Nanobody variants against a bacterial haloacid dehalogenase

Target haloacid dehalogenase: MQVVIFDFYGVIYNPLTSQPTAGLREFVELLNAQAVHCGVASSTQSSTIETFLQEHGLDSYFPVVIGSDKVTRIKPDPECYRAVAKAYTVQPADCIVIDDSLDAVAEAKQAGFETVFFGNDLDSFEKIATLLKL

Starting nanobody: QVQLQESGGGLVQPGGSLRLSCAASGSILSIFRVGWYRQAPGKQREQVATIFRNGVIIYADSVKGRFTISRDNAKNTVYLQMNSLKPEDTAVYYCNAFDFLGGGGYEDSWGQGTQVTVSS

Predicted structure:
């Protein structure tokens, strides 16, 4: 595992609180400590995501932000995930996609990414960290 | 498209140092990422050191602690300081600039390369 690719809305961004999702900072700190890089792939515009990350002191963990402005096709098309992989010069198989959309997760898996559906039994970063043995 | 020209390669003994330079034909300040790759004979090109627009730096594990990437935005130049050189660092070193063009396109610019040979 070399790169973890995060959805923004409902994964990084909690729309109920307008804050980062609980546990996100601790999770990305664990990834960083293991030299695992992080990126964002979202149907939200890149500048909106970058501003949110800067406001919450998370921007240094996410040098690669691929929003709607950087692709020709939005989710569930896997173009945005491929763009993150391209920006890190890695293959889809070297990445894990964390997304709360079943259609997006299914298309990412068909495109060769490892995937984690953010929801149901895996609705917190603590549970995902346990799954990934972090 | 930005044009890139590497310099500073050469022959050096193990344990020695070299500083590579990459001059760009235009501003590198806004480019999404700039960096250094290398290719040894018979091997695939590999990432060595990268600077992203937001200042984050990534090194290959094999060079971490020995190589330092930096940039001088006023001179539109990227540097690679290579210390404690080993024979396995022998390669052609390429400067790279990668940027998104908006609407799904991207631009991937490469220099012609500079040879680094580490040999006793």
């Amino acid at each position: 595992m070399q790169v973890v690719i995060f959805d923004f809305y409902g994964v990084i961004y909690n729309p109920l609180t307008s804050q980062p999702t609980a546990g996100l900072r601790e999770f990305v700190e664990l990834l960083n400590a293991q030299a695992v890089h992080c990126g964002v792939a979202s149907s939200t515009q890149s500048s909106t995501i970058e501003t949110f990350l800067q406001e919450h002191g998370l921007d240094s963990y996410f040098p690669v932000v691929i929003g709607s402005d950087k692709v020709t096709r939005i989710k569930p098309d896997p173009e945005c995930y491929r763009a993150v992989a391209k920006a890190y010069t890695v293959q889809p198989a070297d990445c894990i996609v964390i997304d709360d959309s079943l259609d997006a997760v299914a298309e990412a898996k068909q495109a060769g990414f490892e995937t984690v559906f953010f929801g149901n039994d895996l609705d917190s970063f603590e549970k995902i960290a346990t799954l990934l043995k972090l | 498209q930005v044009q890139l020209q590497e310099s500073g390669g050469g022959l050096v003994q193990p344990g020695g140092s070299l500083r590579l330079s990459c001059a760009a034909s235009g501003s590198i300040l806004s480019i999404f990422r700039v960096g250094w790759y290398r290719q040894a004979p018979g091997k695939q090109r590999e990432q060595v050191a990268t600077i992203f627009r937001n200042g984050v730096i990534i090194y290959a594990d094999s060079v971490k602690g020995r190589f330092t990437i930096s940039r001088d935005n006023a001179k539109n130049t990227v540097y690679l300081q290579m210390n404690s050189l080993k024979p396995e660092d022998t390669a052609v070193y390429y400067c790279n600039a990668f940027d998104f063009l908006g609407g799904g396109g991207y631009e991937d610019s490469w220099g012609q390369g500079t040879q680094v040979t580490v040999s006793s």

The site combined a largely nonpolar patch (target Pro63, Val64, Ile66, Ala87 and Tyr88) with polar neighbours, including Asp59, Asp69, Lys70, Lys86 and Thr89. All three of the binder's CDR loops reached it. Numbering ran sequentially along each chain, without an antibody scheme. All structures and binding outcomes were computational estimates, and none was measured.

The first variant was p.Phe100Tyr, in CDR3, where the phenylalanine rested against target Ile66 and Lys70. Predicted binding was sharply reduced, and the complex could not be modelled reliably. The added hydroxyl may have been costly to bury among nonpolar atoms.

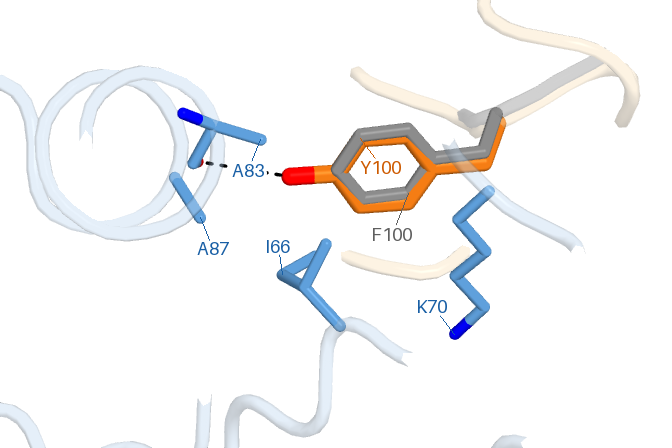
The p.Phe100Tyr swap, old side chain gray and new one orange, with target Ile66, Lys70, Ala83 and Ala87 in blue. Only one of the repeated predictions is pictured each time, with dashes for its possible hydrogen bonds; the text follows the consensus of the predictions, so the two can differ.

The swap p.Gly104Asn replaced a CDR3 glycine that only grazed target Lys70, Val71, Thr72 and Glu79. It greatly reduced predicted binding and left the binder's placement uncertain. The loop perhaps needed glycine's small size or backbone freedom here.

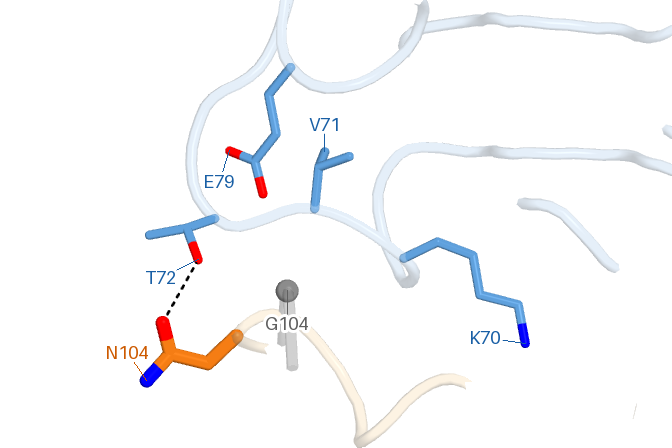
The p.Gly104Asn swap with target Lys70, Val71, Thr72 and Glu79.

In CDR2, p.Phe52Met replaced a ring seated on target Pro63, Val64 and Tyr88. Predicted binding was reduced. Methionine kept Pro63 and Tyr88 but lost Val64, and nearby binder Asn54 lost its hydrogen bond to the target Asp59 backbone. A flexible chain probably filled this patch less well than a flat ring.

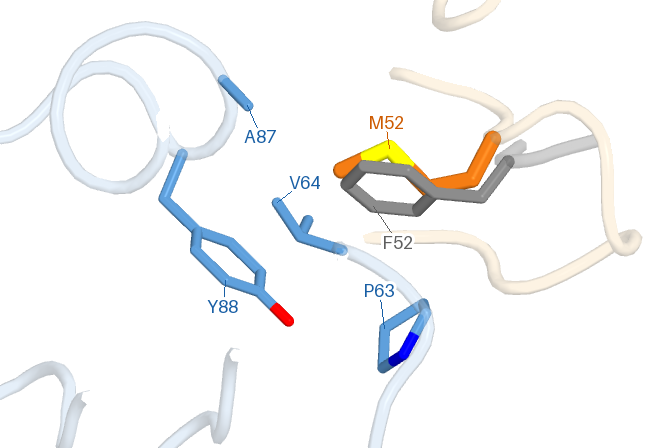
The p.Phe52Met swap with target Pro63, Val64, Ala87 and Tyr88.

The variant p.Phe52Tyr/p.Phe98Asn changed that same ring along with a CDR3 ring lying on target Lys86 and Ala87. Predicted binding was much reduced, with no dependable bound arrangement. Both swaps brought polar groups into nonpolar contacts, and either could have been responsible.

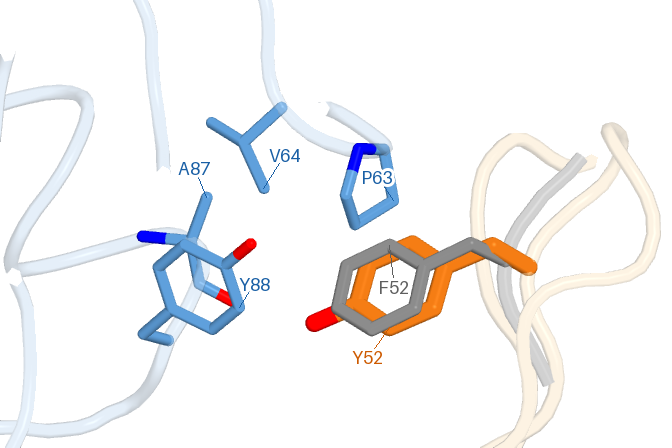
The p.Phe52Tyr swap, laid onto the earlier pose, with target Pro63, Val64, Ala87 and Tyr88.

With p.Phe52Leu, a branched side chain replaced the ring on target Pro63, Val64 and Tyr88. This strongly reduced predicted binding, and no trustworthy complex emerged. Hydrophobicity alone seemed insufficient without phenylalanine's reach and shape.

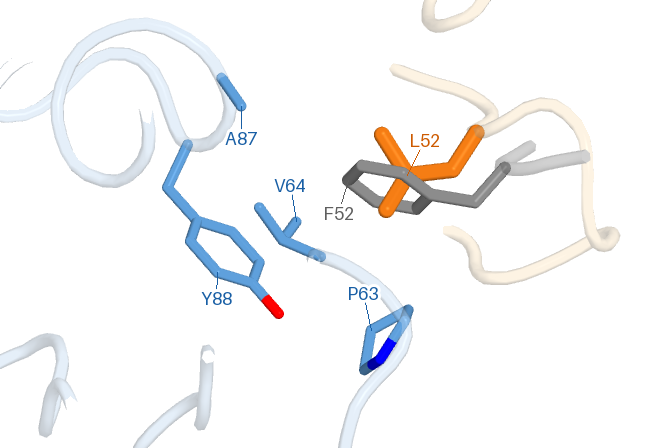
The p.Phe52Leu swap with target Pro63, Val64, Ala87 and Tyr88.

Next, p.Gly103Tyr enlarged a CDR3 residue whose backbone hydrogen-bonded to that of target Asp69. Predicted binding was essentially unchanged, and the starting design remained the running best. The bond persisted, plausibly because it needed no side chain, and binder Gly104 gained a backbone bond to target Lys70 without evident benefit.

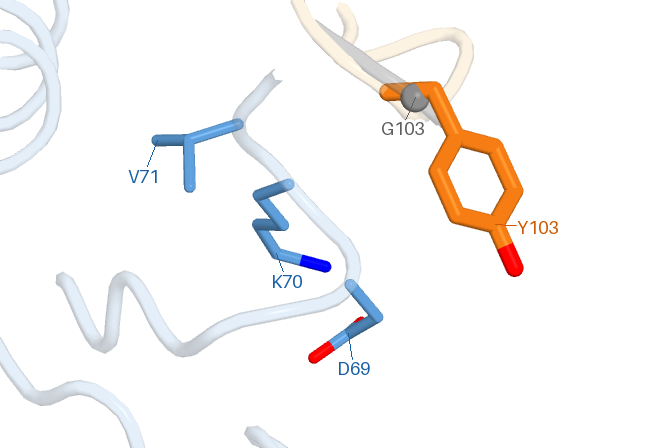
The p.Gly103Tyr swap with target Asp69, Lys70 and Val71.

The swap p.Phe98Leu shortened the CDR3 side chain lying on target Lys86 and Ala87. Predicted binding was greatly improved, making this the running best. Leucine kept the Lys86 contact, while binder Phe32 gained one with target Ile66. A smaller nonpolar residue may have let the neighbouring loops settle closer.

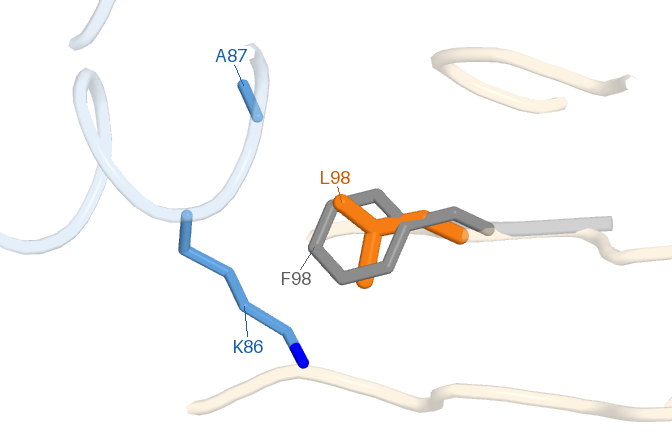
The p.Phe98Leu swap with target Lys86 and Ala87.

On that background, p.Val34Ile enlarged a CDR1 residue with no consistent target contact. Predicted binding improved, and the swap was carried forward. Isoleucine also stayed off the target, but binder Phe32 now reached target Lys70, and binder Arg33 hydrogen-bonded to the target Lys86 backbone. The effect was probably indirect, through the packing that supported CDR1.

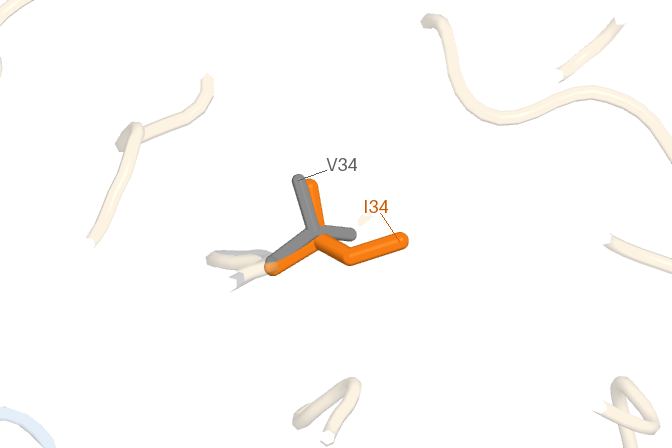
The p.Val34Ile swap, with no target residue close enough to draw.

The variant p.Phe52Arg put a positive charge in place of the ring contacting target Pro63, Val64 and Tyr88. Predicted binding was severely reduced, and the binder could not be placed with confidence. The patch likely offered little compensation for stripping water from arginine.

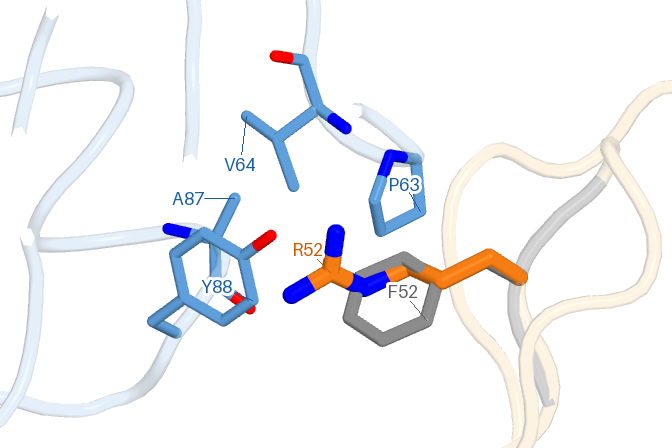
The p.Phe52Arg swap, laid onto the earlier pose, with target Pro63, Val64, Ala87 and Tyr88.

Two CDR3 glycines changed in p.Gly103Phe/p.Gly105Ser. The first bonded to the target Asp69 backbone, and the second skimmed target Lys70, Thr72 and Glu79. Together the swaps reduced predicted binding. Binder Phe103 kept its bond and added a backbone bond to target Thr72, while binder Ser105 made no lasting contact. The contacts did not explain the loss, and neither swap was tested alone.

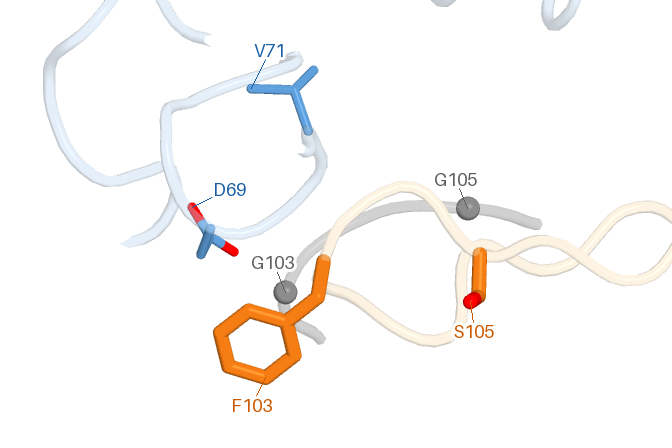
The p.Gly103Phe/p.Gly105Ser swaps with target Asp69 and Val71.

In p.Phe52Glu, an acid replaced the ring on target Pro63, Val64 and Tyr88. Predicted binding was heavily reduced, leaving no credible model of the complex. A negative charge apparently suited this nonpolar surface as poorly as a positive one.

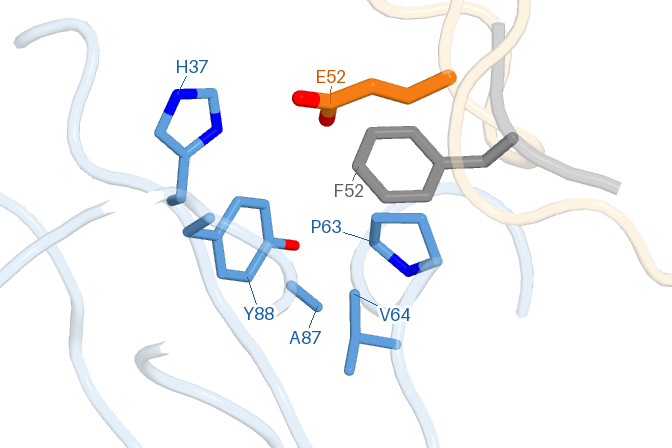
The p.Phe52Glu swap with target His37, Pro63, Val64, Ala87 and Tyr88.

The swap p.Asn54Asp altered a CDR2 amide that touched target Pro63 and hydrogen-bonded to the target Asp59 backbone. Predicted binding was reduced by a wide margin. Aspartate kept Pro63 but lost the bond, and the link between binder Gly103 and target Asp69 also disappeared. A carboxylate cannot donate a hydrogen bond, and its charge may also have repelled target Asp59.

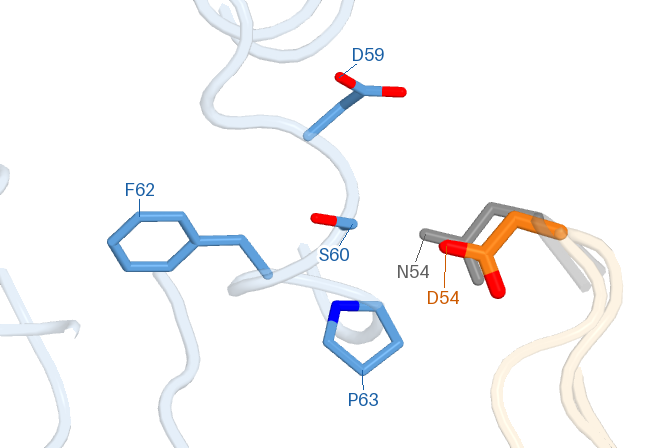
The p.Asn54Asp swap with target Asp59, Ser60, Phe62 and Pro63.

The variant p.Arg53Lys/p.Tyr106Glu spanned two loops. In CDR2, the arginine formed a salt bridge with target Glu50 but sat near the like charge of target Lys70; in CDR3, the tyrosine leaned on target Lys86. Predicted binding was improved, and this became the running best. Binder Lys53 had no regular target contact, while Glu106 lay against target Ala83 and Lys86. Binder Gln47 gained contact with target Thr89, and binder Phe52 with target Ala87. The backbone bond from binder Gly103 to target Asp69 gave way to one from binder Gly105 to target Lys70. Less repulsion near target Lys70 or an acid near target Lys86 could have helped, but the swaps were not separated.

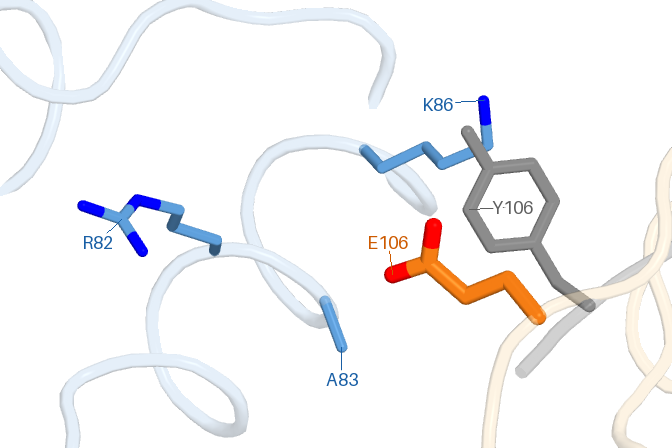
The p.Tyr106Glu swap with target Arg82, Ala83 and Lys86.

With p.Phe100His, a smaller, polar ring replaced one that now touched target Ile66, Lys70 and Ala83. Predicted binding was greatly reduced. Histidine held no stable contact and the binder shifted, its Leu101 meeting target Ile66 and Ala87 while its Phe32 left target Ile66 and Lys70. As with tyrosine, added polarity seemed poorly tolerated here.

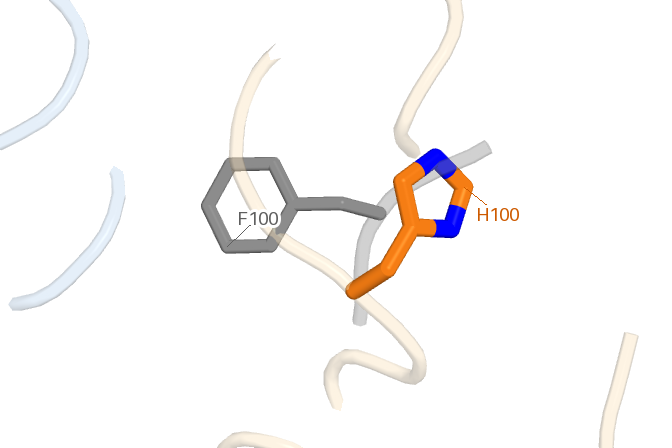
The p.Phe100His swap, with the old binder laid onto the new pose and no target residue close enough to draw.

The swap p.Gly103Gln changed a glycine that by now only brushed target Val71 and Thr72. Predicted binding was about the same, so glycine was retained. Glutamine made equally faint contact. Elsewhere, binder Glu106 gained a salt bridge with target Lys86 while binder Gly105 lost its bond to target Lys70, so gains and losses may have cancelled.

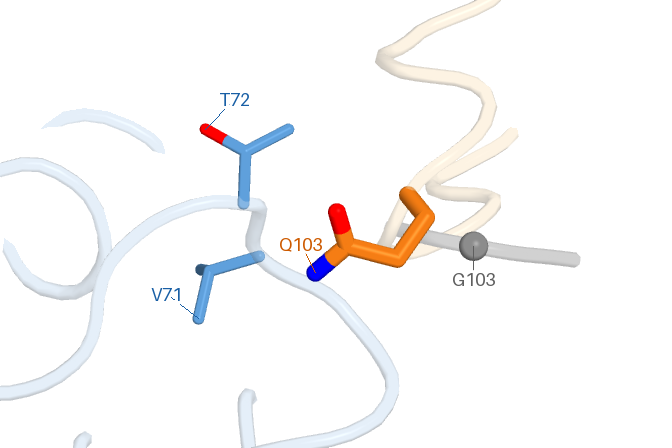
The p.Gly103Gln swap with target Val71 and Thr72.

In CDR1, p.Arg33Tyr removed an arginine that hydrogen-bonded to the backbone of target Lys86 and Ala87. Predicted binding was sharply reduced, and no reliable complex was obtained. Tyrosine probably could not replace arginine's several donors at the end of this target helix.

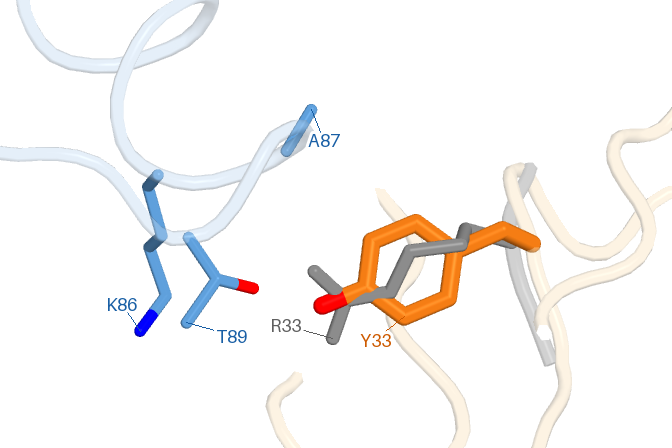
The p.Arg33Tyr swap with target Lys86, Ala87 and Thr89.

The variant p.Leu101Phe enlarged a CDR3 residue in glancing contact with target Asp69. It left predicted binding effectively unchanged and was not kept. Phenylalanine touched Asp69 just as lightly, suggesting a peripheral position.

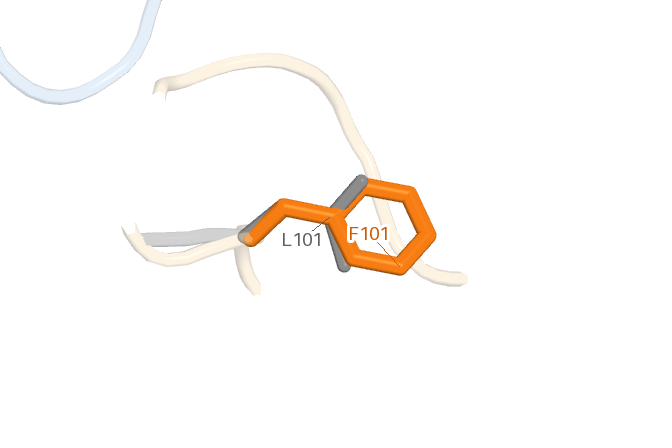
The p.Leu101Phe swap, with no target residue close enough to draw.

The best design overall carried p.Val34Ile/p.Arg53Lys/p.Phe98Leu/p.Tyr106Glu. Its interface was modelled with confidence, and its predicted binding was greatly improved over the start.

Final nanobody: QVQLQESGGGLVQPGGSLRLSCAASGSILSIFRIGWYRQAPGKQREQVATIFKNGVIIYADSVKGRFTISRDNAKNTVYLQMNSLKPEDTAVYYCNALDFLGGGGEEDSWGQGTQVTVSS

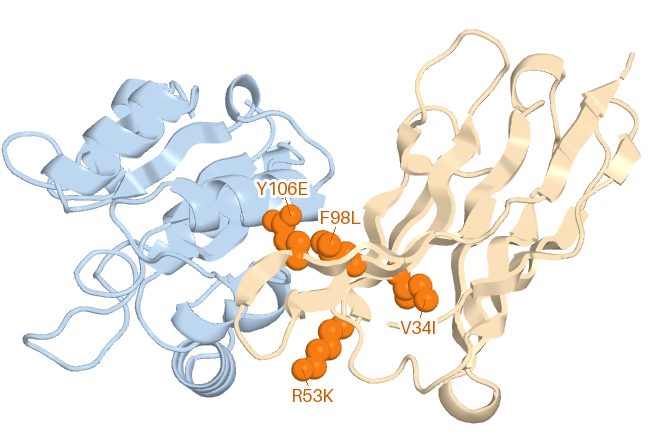
The final complex, target pale blue and binder pale orange, with side chains that differ from the start as orange spheres.

Against this target, the predictions favored a nonpolar core built on two binder phenylalanines: Phe52 on target Pro63, Val64, Ala87 and Tyr88, and Phe100 on target Ile66, Lys70 and Ala83. Binder Phe32 packed alongside but was never varied. Around this core, they favored hydrogen-bond donors facing the target backbone, namely binder Arg33 and Asn54. On the binder they also preferred leucine to a ring at 98, isoleucine behind the interface at 34, and Lys53 with Glu106 as a pair, the acid lying by target Lys86.

The binder changes to avoid, by these predictions, were charged or aliphatic side chains at 52, more polar rings at 100, aspartate at 54, tyrosine at 33 and asparagine in place of Gly104. Extra bulk at 101 or 103 alone was tolerated but brought no predicted gain.